# Editing an antibody against ferredoxin

The target was ferredoxin: MGKYKLEHDRPNCIGCGACAAVCPEFWEMVEDGKSDIKGAPTRSDHWQEAEFDEKDFEGNKEAADACPVNVIHITNKETGEKVI

The starting antibody Fv, numbered sequentially along its heavy (H:) and light (L:) chains, was: VH: DVQLQESGPSLVKPSQTLSLTCSVTGDTIGTHAWSWIRKFPGNRLEYMGYVTAKDRTNYNPSLKSRISITRDTSKNQYYLDLNSVTTEDTATYYCANGPLDYWGQGTLVTVSA VL: DIVLTQSPATLSVTPGNSVSLSCRASQSIIIVLHWYQQKSHESPRLLIKYASQSMSGIPSRFRGRGRGTRFRLSINSVETEDFGMYFCQQSFRGSFTFGGGTKLEIK

This is the structural model for those sequences.
């Protein structure tokens, strides 16, 4: 169980490729022109959700910061803090 | 091939609303985001804003009180409305896809009495 | 606002020589920096995205590098078709800004 929750508001993704460029270990561009969190299940609201540990924090934080539409969110599951 | 073409008036009087249309061919606008950019005399580029497939907008703060970007998916067009223009709004206006990979040809709009 | 400062404003070069164009950001933008070319009477053309990723069809003589606040576009062995304006642009956290441009002209 990872320390952080990673969420992607995929319906609002514009396909810029920022997240995949910054953090290719977690993010990839797919055929509809949007990005996916690799291997993440899709929720009923069409968001994607995954978990990650501290070693991947910098990469995923940079992916979220690089997003021009701010559709990537990170929550610290231990503290409840919404990092972004 | 996706192509974007700006259309609208080339001359607008101060205090009026500048209204431009971007017509998109080679793809449908309903699943993508779309942007407006302008280039002033002297080669300065300014990002104006975008609209997403879910009608989310994000506007340049300097324009936020005057700008509206809307779309009509049935016509495959999206629009720029800029209210209360002054001569400082004279520029070449470009439409582009959301991430700015593809740009239209641009249309010069002069604001003059 | 994230300010992008491009230098030099004008760069005169003899075809066949190499040049390097600079773009400095007022704060770190990681690699979220893109380079455009605009020739007279044309729309901007995207050359490089995310600091170093060349777009399809862009000649290999164009290379981008940088991270954080300092970015460069290199053009090795400038050709006559390369003259025009070059702009950097960033989109970090939804803040979209352009640099002031560098005019590349024949010496």
């Amino acid at each position: 169980m990872g320390k952080y929750k990673l969420e992607h508001d995929r319906p609002n993704c514009i396909g810029c490729g920022a997240c995949a460029a910054v953090c290719p270990e977690f993010w990839e561009m797919v055929e509809d022109g949007k990005s996916d969190i690799k291997g993440a299940p899709t929720r009923s609201d069409h968001w994607q959700e995954a978990e990650f540990d501290e070693k991947d924090f910098e990469g995923n934080k940079e992916a979220a910061d690089a997003c021009p539409v701010n559709v990537i969110h990170i929550t610290n599951k231990e503290t409840g803090e919404k990092v972004i | 091939d996706v192509q974007l073409q700006e259309s609208g008036p080339s001359l607008v009087k101060p205090s009026q609303t500048l209204s431009l249309t971007c017509s998109v061919t080679g793809d449908t606008i309903g699943t993508h985001a779309w942007s407006w950019i302008r280039k002033f005399p002297g080669n300065r580029l300014e990002y104006m804003g975008y609209v997403t497939a879910k009608d989310r907008t994000n506007y340049n703060p300097s324009l936020k009180s005057r700008i509206s970007i809307t779309r009509d998916t049935s016509k495959n067009q999206y629009y720029l409305d800029l209210n209360s223009v002054t001569t400082e709004d004279t520029a070449t206006y470009y439409c582009a896809n959301g991430p700015l990979d593809y740009w239209g040809q641009g249309t010069l709009v002069t604001v003059s009495a | 606002d994230i300010v992008l400062t491009q230098s030099p404003a004008t760069l005169s070069v003899t075809p066949g020589n190499s040049v390097s164009l600079s773009c400095r950001a007022s704060q770190s933008i990681i690699i979220v920096l893109h380079w455009y070319q605009q020739k007279s009477h044309e729309s901007p053309r995207l050359l490089i995205k995310y600091a170093s990723q060349s777009m399809s069809g862009i000649p290999s003589r164009f290379r981008g590098r940088g991270r954080g606040t300092r970015f460069r576009l290199s053009i090795n062995s400038v050709e006559t078709e390369d003259f025009g304006m070059y702009f950097c642009q960033q989109s970090f956290r939804g803040s979209f800004t352009f640099g002031g441009g560098t005019k590349l002209e024949i010496k």

Every structure here was predicted, and every verdict on binding was computed from those structures, not measured.

## 1. Position L:30

The first mutant changed L:isoleucine 30 to glutamine, and predicted affinity fell. In CDR-L1, the isoleucine had rested against the target's Glu62 (target residues carry no prefix). The mutant could not be placed reliably, so we could only guess that a polar amide suited this spot less well. The starting design stayed.

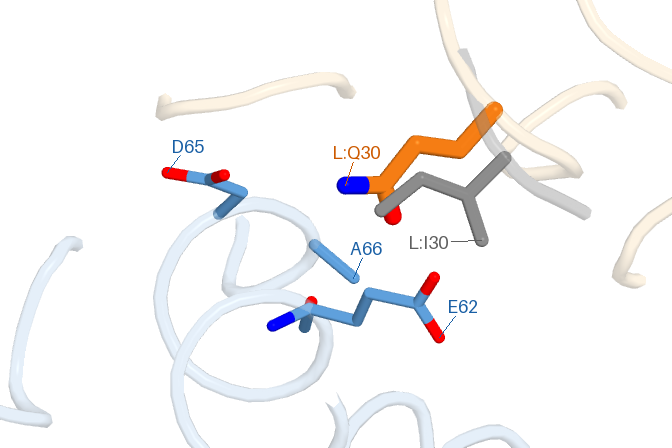
L:Ile30 to glutamine near Glu62, Asp65 and Ala66, with the old side chain gray, the new one orange and target residues blue. Only one of the repeated predictions is pictured each time, with dashes for its possible hydrogen bonds; the text follows the consensus of the predictions, so the two can differ.

## 2. Position L:93

Next came L:arginine 93 to lysine, in CDR-L3. The modelled interaction got weaker, and the edit was dropped. Arginine had formed a salt bridge and a backbone hydrogen bond with Asp65, despite the like charge of Lys61 nearby. Lysine kept the charge but gave no trustworthy pose, hinting that arginine's reach or broad guanidinium group mattered.

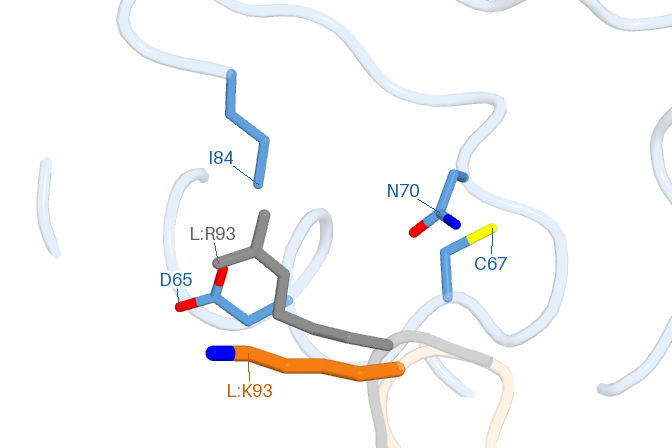
L:Arg93 to lysine, with Asp65, Cys67, Asn70 and Ile84.

## 3. Position H:98

Changing H:glycine 98 to isoleucine was predicted to boost binding. Glycine, in CDR-H3, had only grazed Ile14, whereas isoleucine lay against both Ile14 and Pro68, probably filling a hydrophobic gap. H:Tyr50 also gained a hydrogen bond to the Pro68 backbone, though contacts from H:Ala33 to Ile14, H:Lys54 to Pro11 and L:Ile31 to Ala21 lapsed. This became the best design so far.

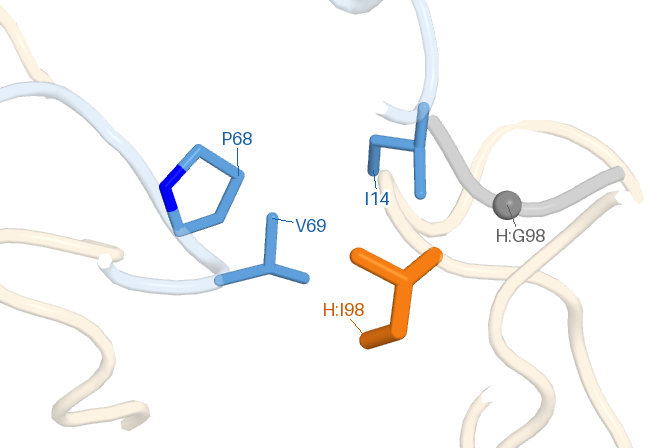
H:Gly98 to isoleucine, with Ile14, Pro68 and Val69.

## 4. Position L:92

What about L:phenylalanine 92 to tyrosine? Predicted affinity held about level. The CDR-L3 ring still leaned on Asp65, and its new hydroxyl added a hydrogen bond to that residue. Perhaps the bond merely replaced one with water. We kept phenylalanine.

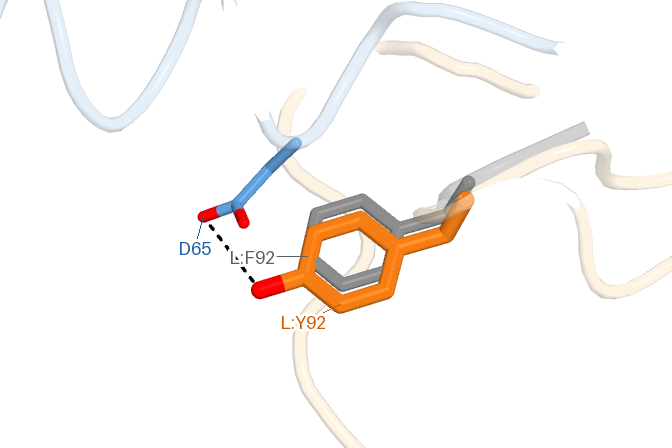
L:Phe92 to tyrosine, beside Asp65.

## 5. Positions H:50 and L:93

This mutant paired H:tyrosine 50 to phenylalanine with L:arginine 93 to leucine. Predicted affinity fell sharply, and neither edit was kept. Phenylalanine lacked the hydroxyl with which the CDR-H2 tyrosine could bond to the Pro68 backbone, and leucine could not reproduce arginine's salt bridge to Asp65. With no dependable pose, we could not divide the blame.

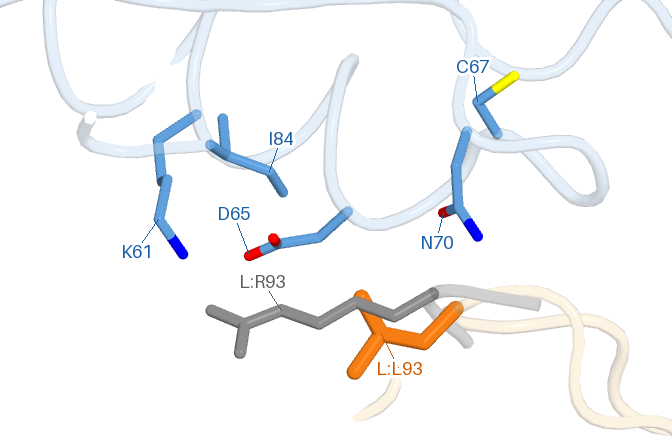
L:Arg93 to leucine, with Lys61, Asp65, Cys67, Asn70 and Ile84.

## 6. Positions H:52 and L:96

With H:threonine 52 to phenylalanine and L:phenylalanine 96 to tryptophan, the modelled interaction got stronger. In CDR-H2, threonine had hardly reached Asn12, while the new ring met Ile14 and Val69. The CDR-L3 tryptophan kept its predecessor's contact with Pro68.

The pose shifted: H:Tyr50 lost its Pro68 hydrogen bond but reached Ile14, and H:Arg56 moved its hydrogen bond from the Val69 backbone to Asn12. Better coverage of hydrophobic surface seemed a likely explanation, though neither edit was tested alone. Both were carried forward.

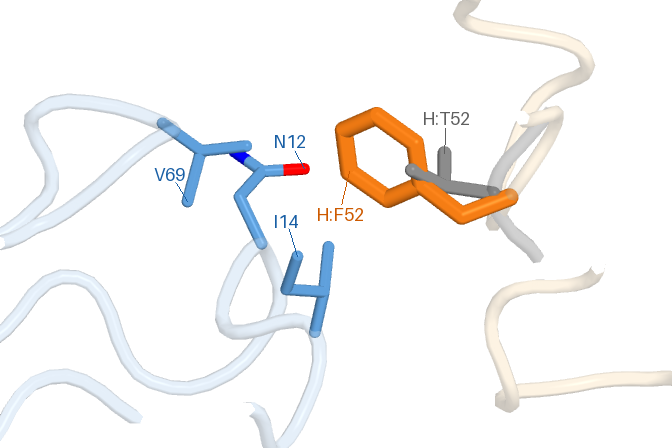
H:Thr52 to phenylalanine, with Asn12, Ile14 and Val69, the old binder overlaid on the new pose.

## 7. Position H:32

Predicted affinity rose with H:histidine 32 to leucine. This CDR-H1 histidine had just brushed Asp32. Leucine settled against Gly33 and Lys34, whose backbone and hydrocarbon stretch plausibly suited a nonpolar neighbour. L:Trp96 now reached Ile14 too, and the mutant became the best design so far.

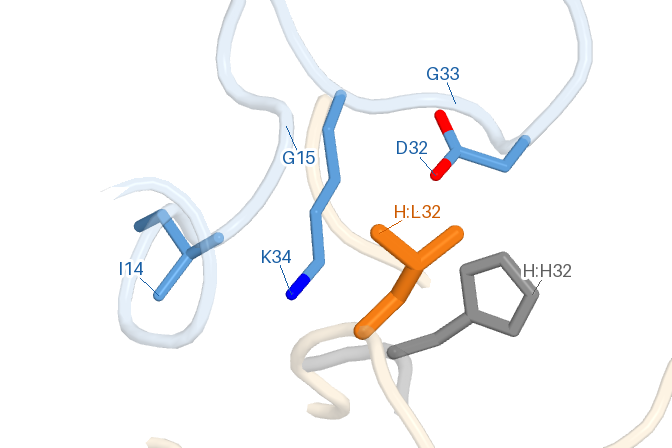
H:His32 to leucine, with Ile14, Gly15, Asp32, Gly33 and Lys34.

## 8. Positions H:52 and L:50

Here we had H:phenylalanine 52 to leucine and L:tyrosine 50 to glutamate, and the modelled interaction was essentially unchanged. Leucine kept Val69 but exchanged Ile14 for Asn12. In CDR-L2, tyrosine had hydrogen-bonded to the Cys16 and Ala18 backbones and covered Gly17, Ala18 and Ala21; glutamate only touched Ala18.

In the shifted pose, however, H:Arg56 gained a salt bridge to Asp9 and a hydrogen bond to the Val69 backbone, which may have offset the losses. Neither edit was adopted.

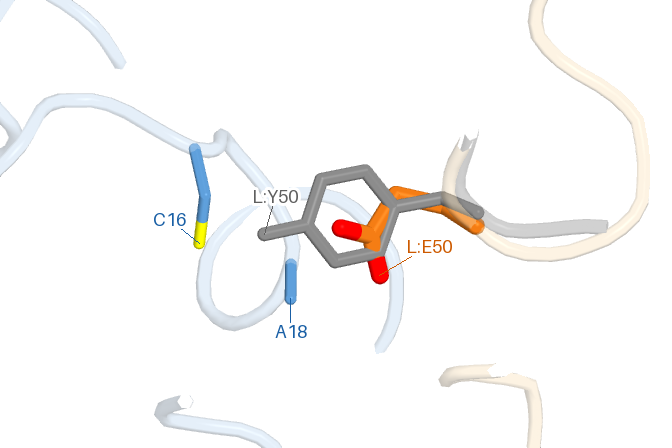
L:Tyr50 to glutamate, with Cys16 and Ala18, the old binder overlaid on the new pose.

## 9. Positions H:31 and H:33

Together, H:threonine 31 to lysine and H:alanine 33 to leucine were predicted to diminish binding greatly. In CDR-H1, lysine found no lasting partner where threonine had skimmed Cys13 and Lys34. Leucine touched Ile14, as alanine had, but L:Trp96 lost Ile14, H:Ile98 lost Cys16 and H:Tyr50 lost Val69. The larger residue may have crowded its neighbours, although lysine could have contributed. Both were discarded.

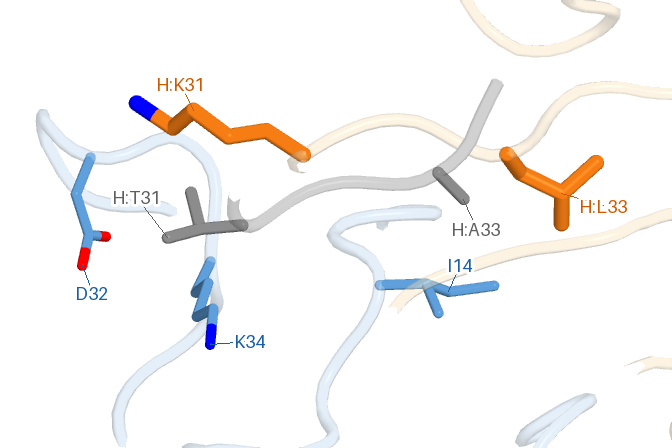
H:Ala33 to leucine and H:Thr31 to lysine, with Ile14, Asp32 and Lys34.

## 10. Positions H:53 and L:50

The next mutant combined H:alanine 53 to valine with L:tyrosine 50 to tryptophan, and predicted affinity fell. Valine, in CDR-H2, stayed marginal near Pro11. Tryptophan covered Cys16 through Ala18, plus Ala21, but lacked tyrosine's hydrogen bonds to the target backbone. That loss may have mattered here, with no new polar contacts to compensate. We set the pair aside.

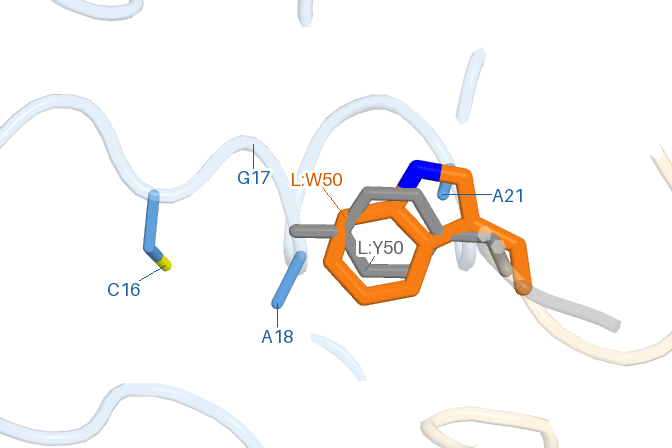
L:Tyr50 to tryptophan, with Cys16, Gly17, Ala18 and Ala21.

## 11. Positions H:32, H:52 and L:92

Then came H:leucine 32 to arginine, H:phenylalanine 52 to leucine and L:phenylalanine 92 to tyrosine. The modelled interaction got much weaker. Arginine gave up the contacts with Gly33 and Lys34, perhaps repelled by the lysine. As the pose moved, H:Leu52, H:Ala33 and H:Tyr50 all ended up away from Ile14, while L:Tyr92 again bonded to Asp65.

The other edits had each appeared in neutral mutants, making arginine a suspect, though an unproven one. None was retained.

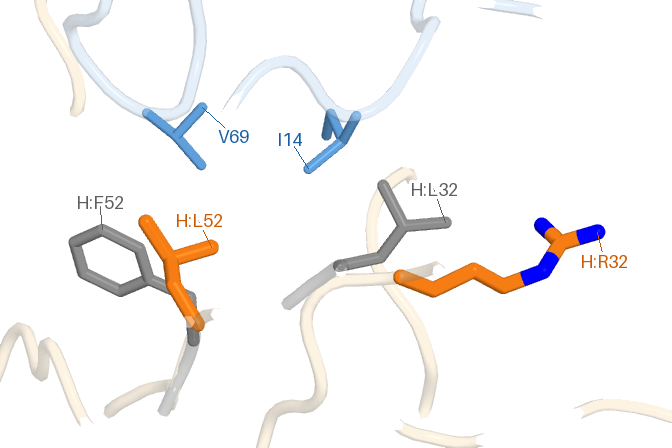
H:Phe52 to leucine and H:Leu32 to arginine, with Ile14 and Val69, the old binder overlaid on the new pose.

## 12. Positions H:50, L:93 and L:94

For H:tyrosine 50 to arginine, L:arginine 93 to threonine and L:glycine 94 to serine, predicted affinity fell steeply. H:Arg50 bonded to the Pro68 backbone but gave up tyrosine's contacts with Ile14 and Val69. In CDR-L3, neither threonine nor serine engaged the target consistently, so the Asp65 salt bridge vanished. The pose shifted and H:Phe52 also left Ile14. Polar and hydrophobic anchors seemed to have gone together, and the best design so far stood.

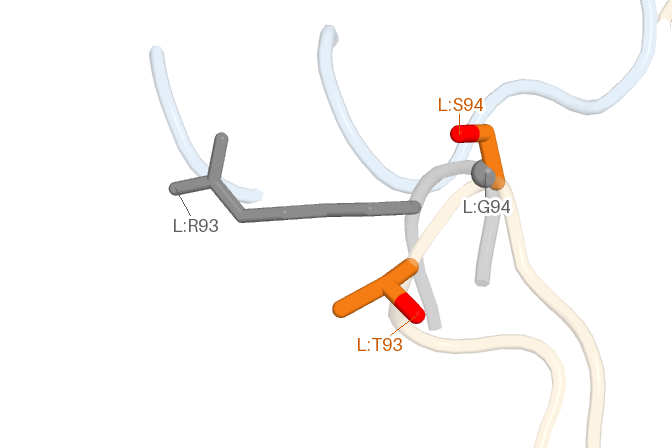
L:Arg93 to threonine and L:Gly94 to serine, the old binder overlaid on the new pose, with no target residue near enough to draw.

## 13. Positions H:58 and L:32

Combining H:asparagine 58 to serine with L:valine 32 to aspartate was predicted to diminish binding severely. Both originals had made only glancing contact: the CDR-H2 asparagine with Pro68, the CDR-L1 valine with Val22 and Ala66. A charge beside those nonpolar residues might have been costly, but the mutant's placement was too uncertain to tell. Both edits were dropped.

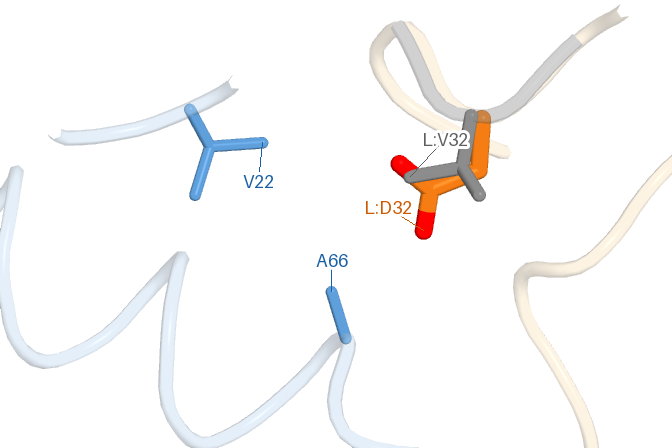
L:Val32 to aspartate, with Val22 and Ala66, the mutant overlaid on the earlier design's pose.

## 14. Positions H:53, H:99 and L:94

This mutant carried H:alanine 53 to valine, H:proline 99 to isoleucine and L:glycine 94 to lysine. The modelled interaction got stronger. Valine now rested against Asn12. In CDR-H3, isoleucine pressed on Cys16, which proline had only grazed, and H:Ile98 gave up that contact. Lysine remained peripheral, near Pro68 and Asn70. Snugger packing probably helped, but no edit could be credited individually. All three were kept.

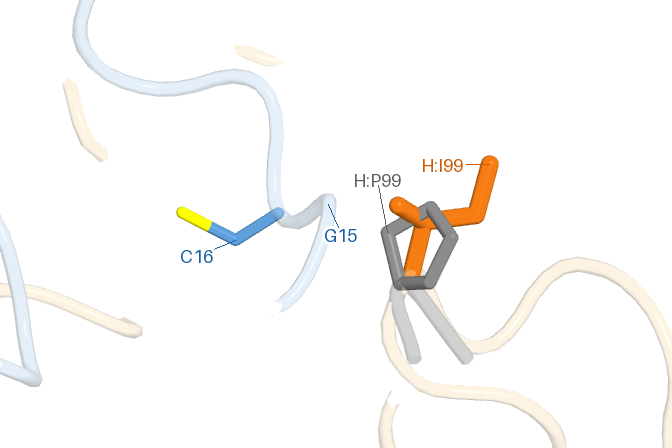
H:Pro99 to isoleucine, with Gly15 and Cys16.

## 15. Position L:96

With L:tryptophan 96 to methionine, predicted affinity fell a long way. Tryptophan had spanned Ile14 and Pro68, whereas methionine scarcely reached Pro68, and H:Leu32 lost Gly33 and Lys34 as well. A broad, rigid ring apparently offered support that a flexible chain could not. Tryptophan stayed.

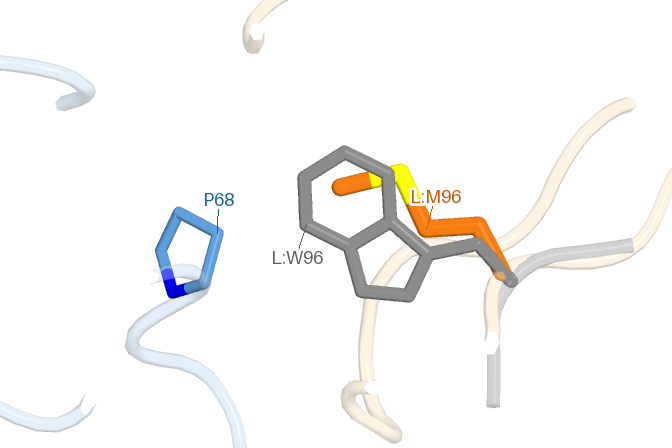
L:Trp96 to methionine, with Pro68, the old binder overlaid on the new pose.

## What this target favored

The overall best was mutant 14, with a confidently modelled interface and far stronger predicted binding than the start: VH: DVQLQESGPSLVKPSQTLSLTCSVTGDTIGTLAWSWIRKFPGNRLEYMGYVFVKDRTNYNPSLKSRISITRDTSKNQYYLDLNSVTTEDTATYYCANIILDYWGQGTLVTVSA VL: DIVLTQSPATLSVTPGNSVSLSCRASQSIIIVLHWYQQKSHESPRLLIKYASQSMSGIPSRFRGRGRGTRFRLSINSVETEDFGMYFCQQSFRKSWTFGGGTKLEIK

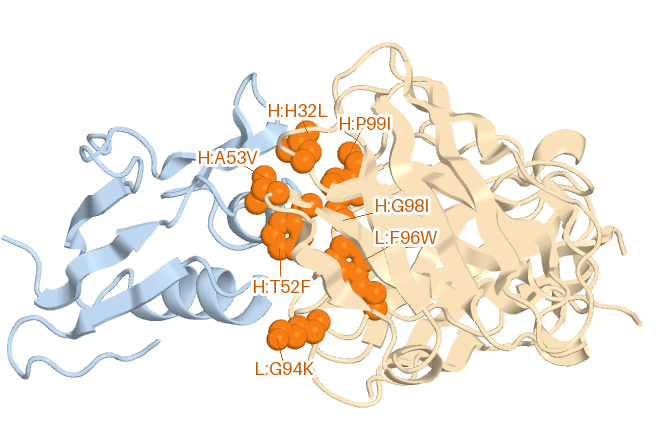
The final complex, with the target pale blue, the binder pale orange and side chains differing from the start as orange spheres.

The predictions favored a hydrophobic cluster around Ile14, Pro68 and Val69: aromatic H:Tyr50, H:Phe52 and L:Trp96, branched H:Ile98 and small H:Ala33. Around it, they favored aliphatic side chains, with H:Leu32 at Gly33 and Lys34, H:Val53 at Asn12, H:Ile99 at Cys16 and L:Ile30 at Val22 and Glu62.

Polar contacts completed the interface. L:Arg93 engaged Asp65, Ala66 and Asn70, H:Arg56 bonded to Asn12, and the untested L:Arg67 paired with Glu62. L:Tyr50 bonded to the Cys16 and Ala18 backbones, though one mutant tolerated its loss.

The predictions argued against replacing L:Arg93, even with lysine, against glutamine at L:30 and against methionine at L:96. More tentatively, since those edits came in groups, they disfavored charge at H:32 or L:32 and bulk at H:33.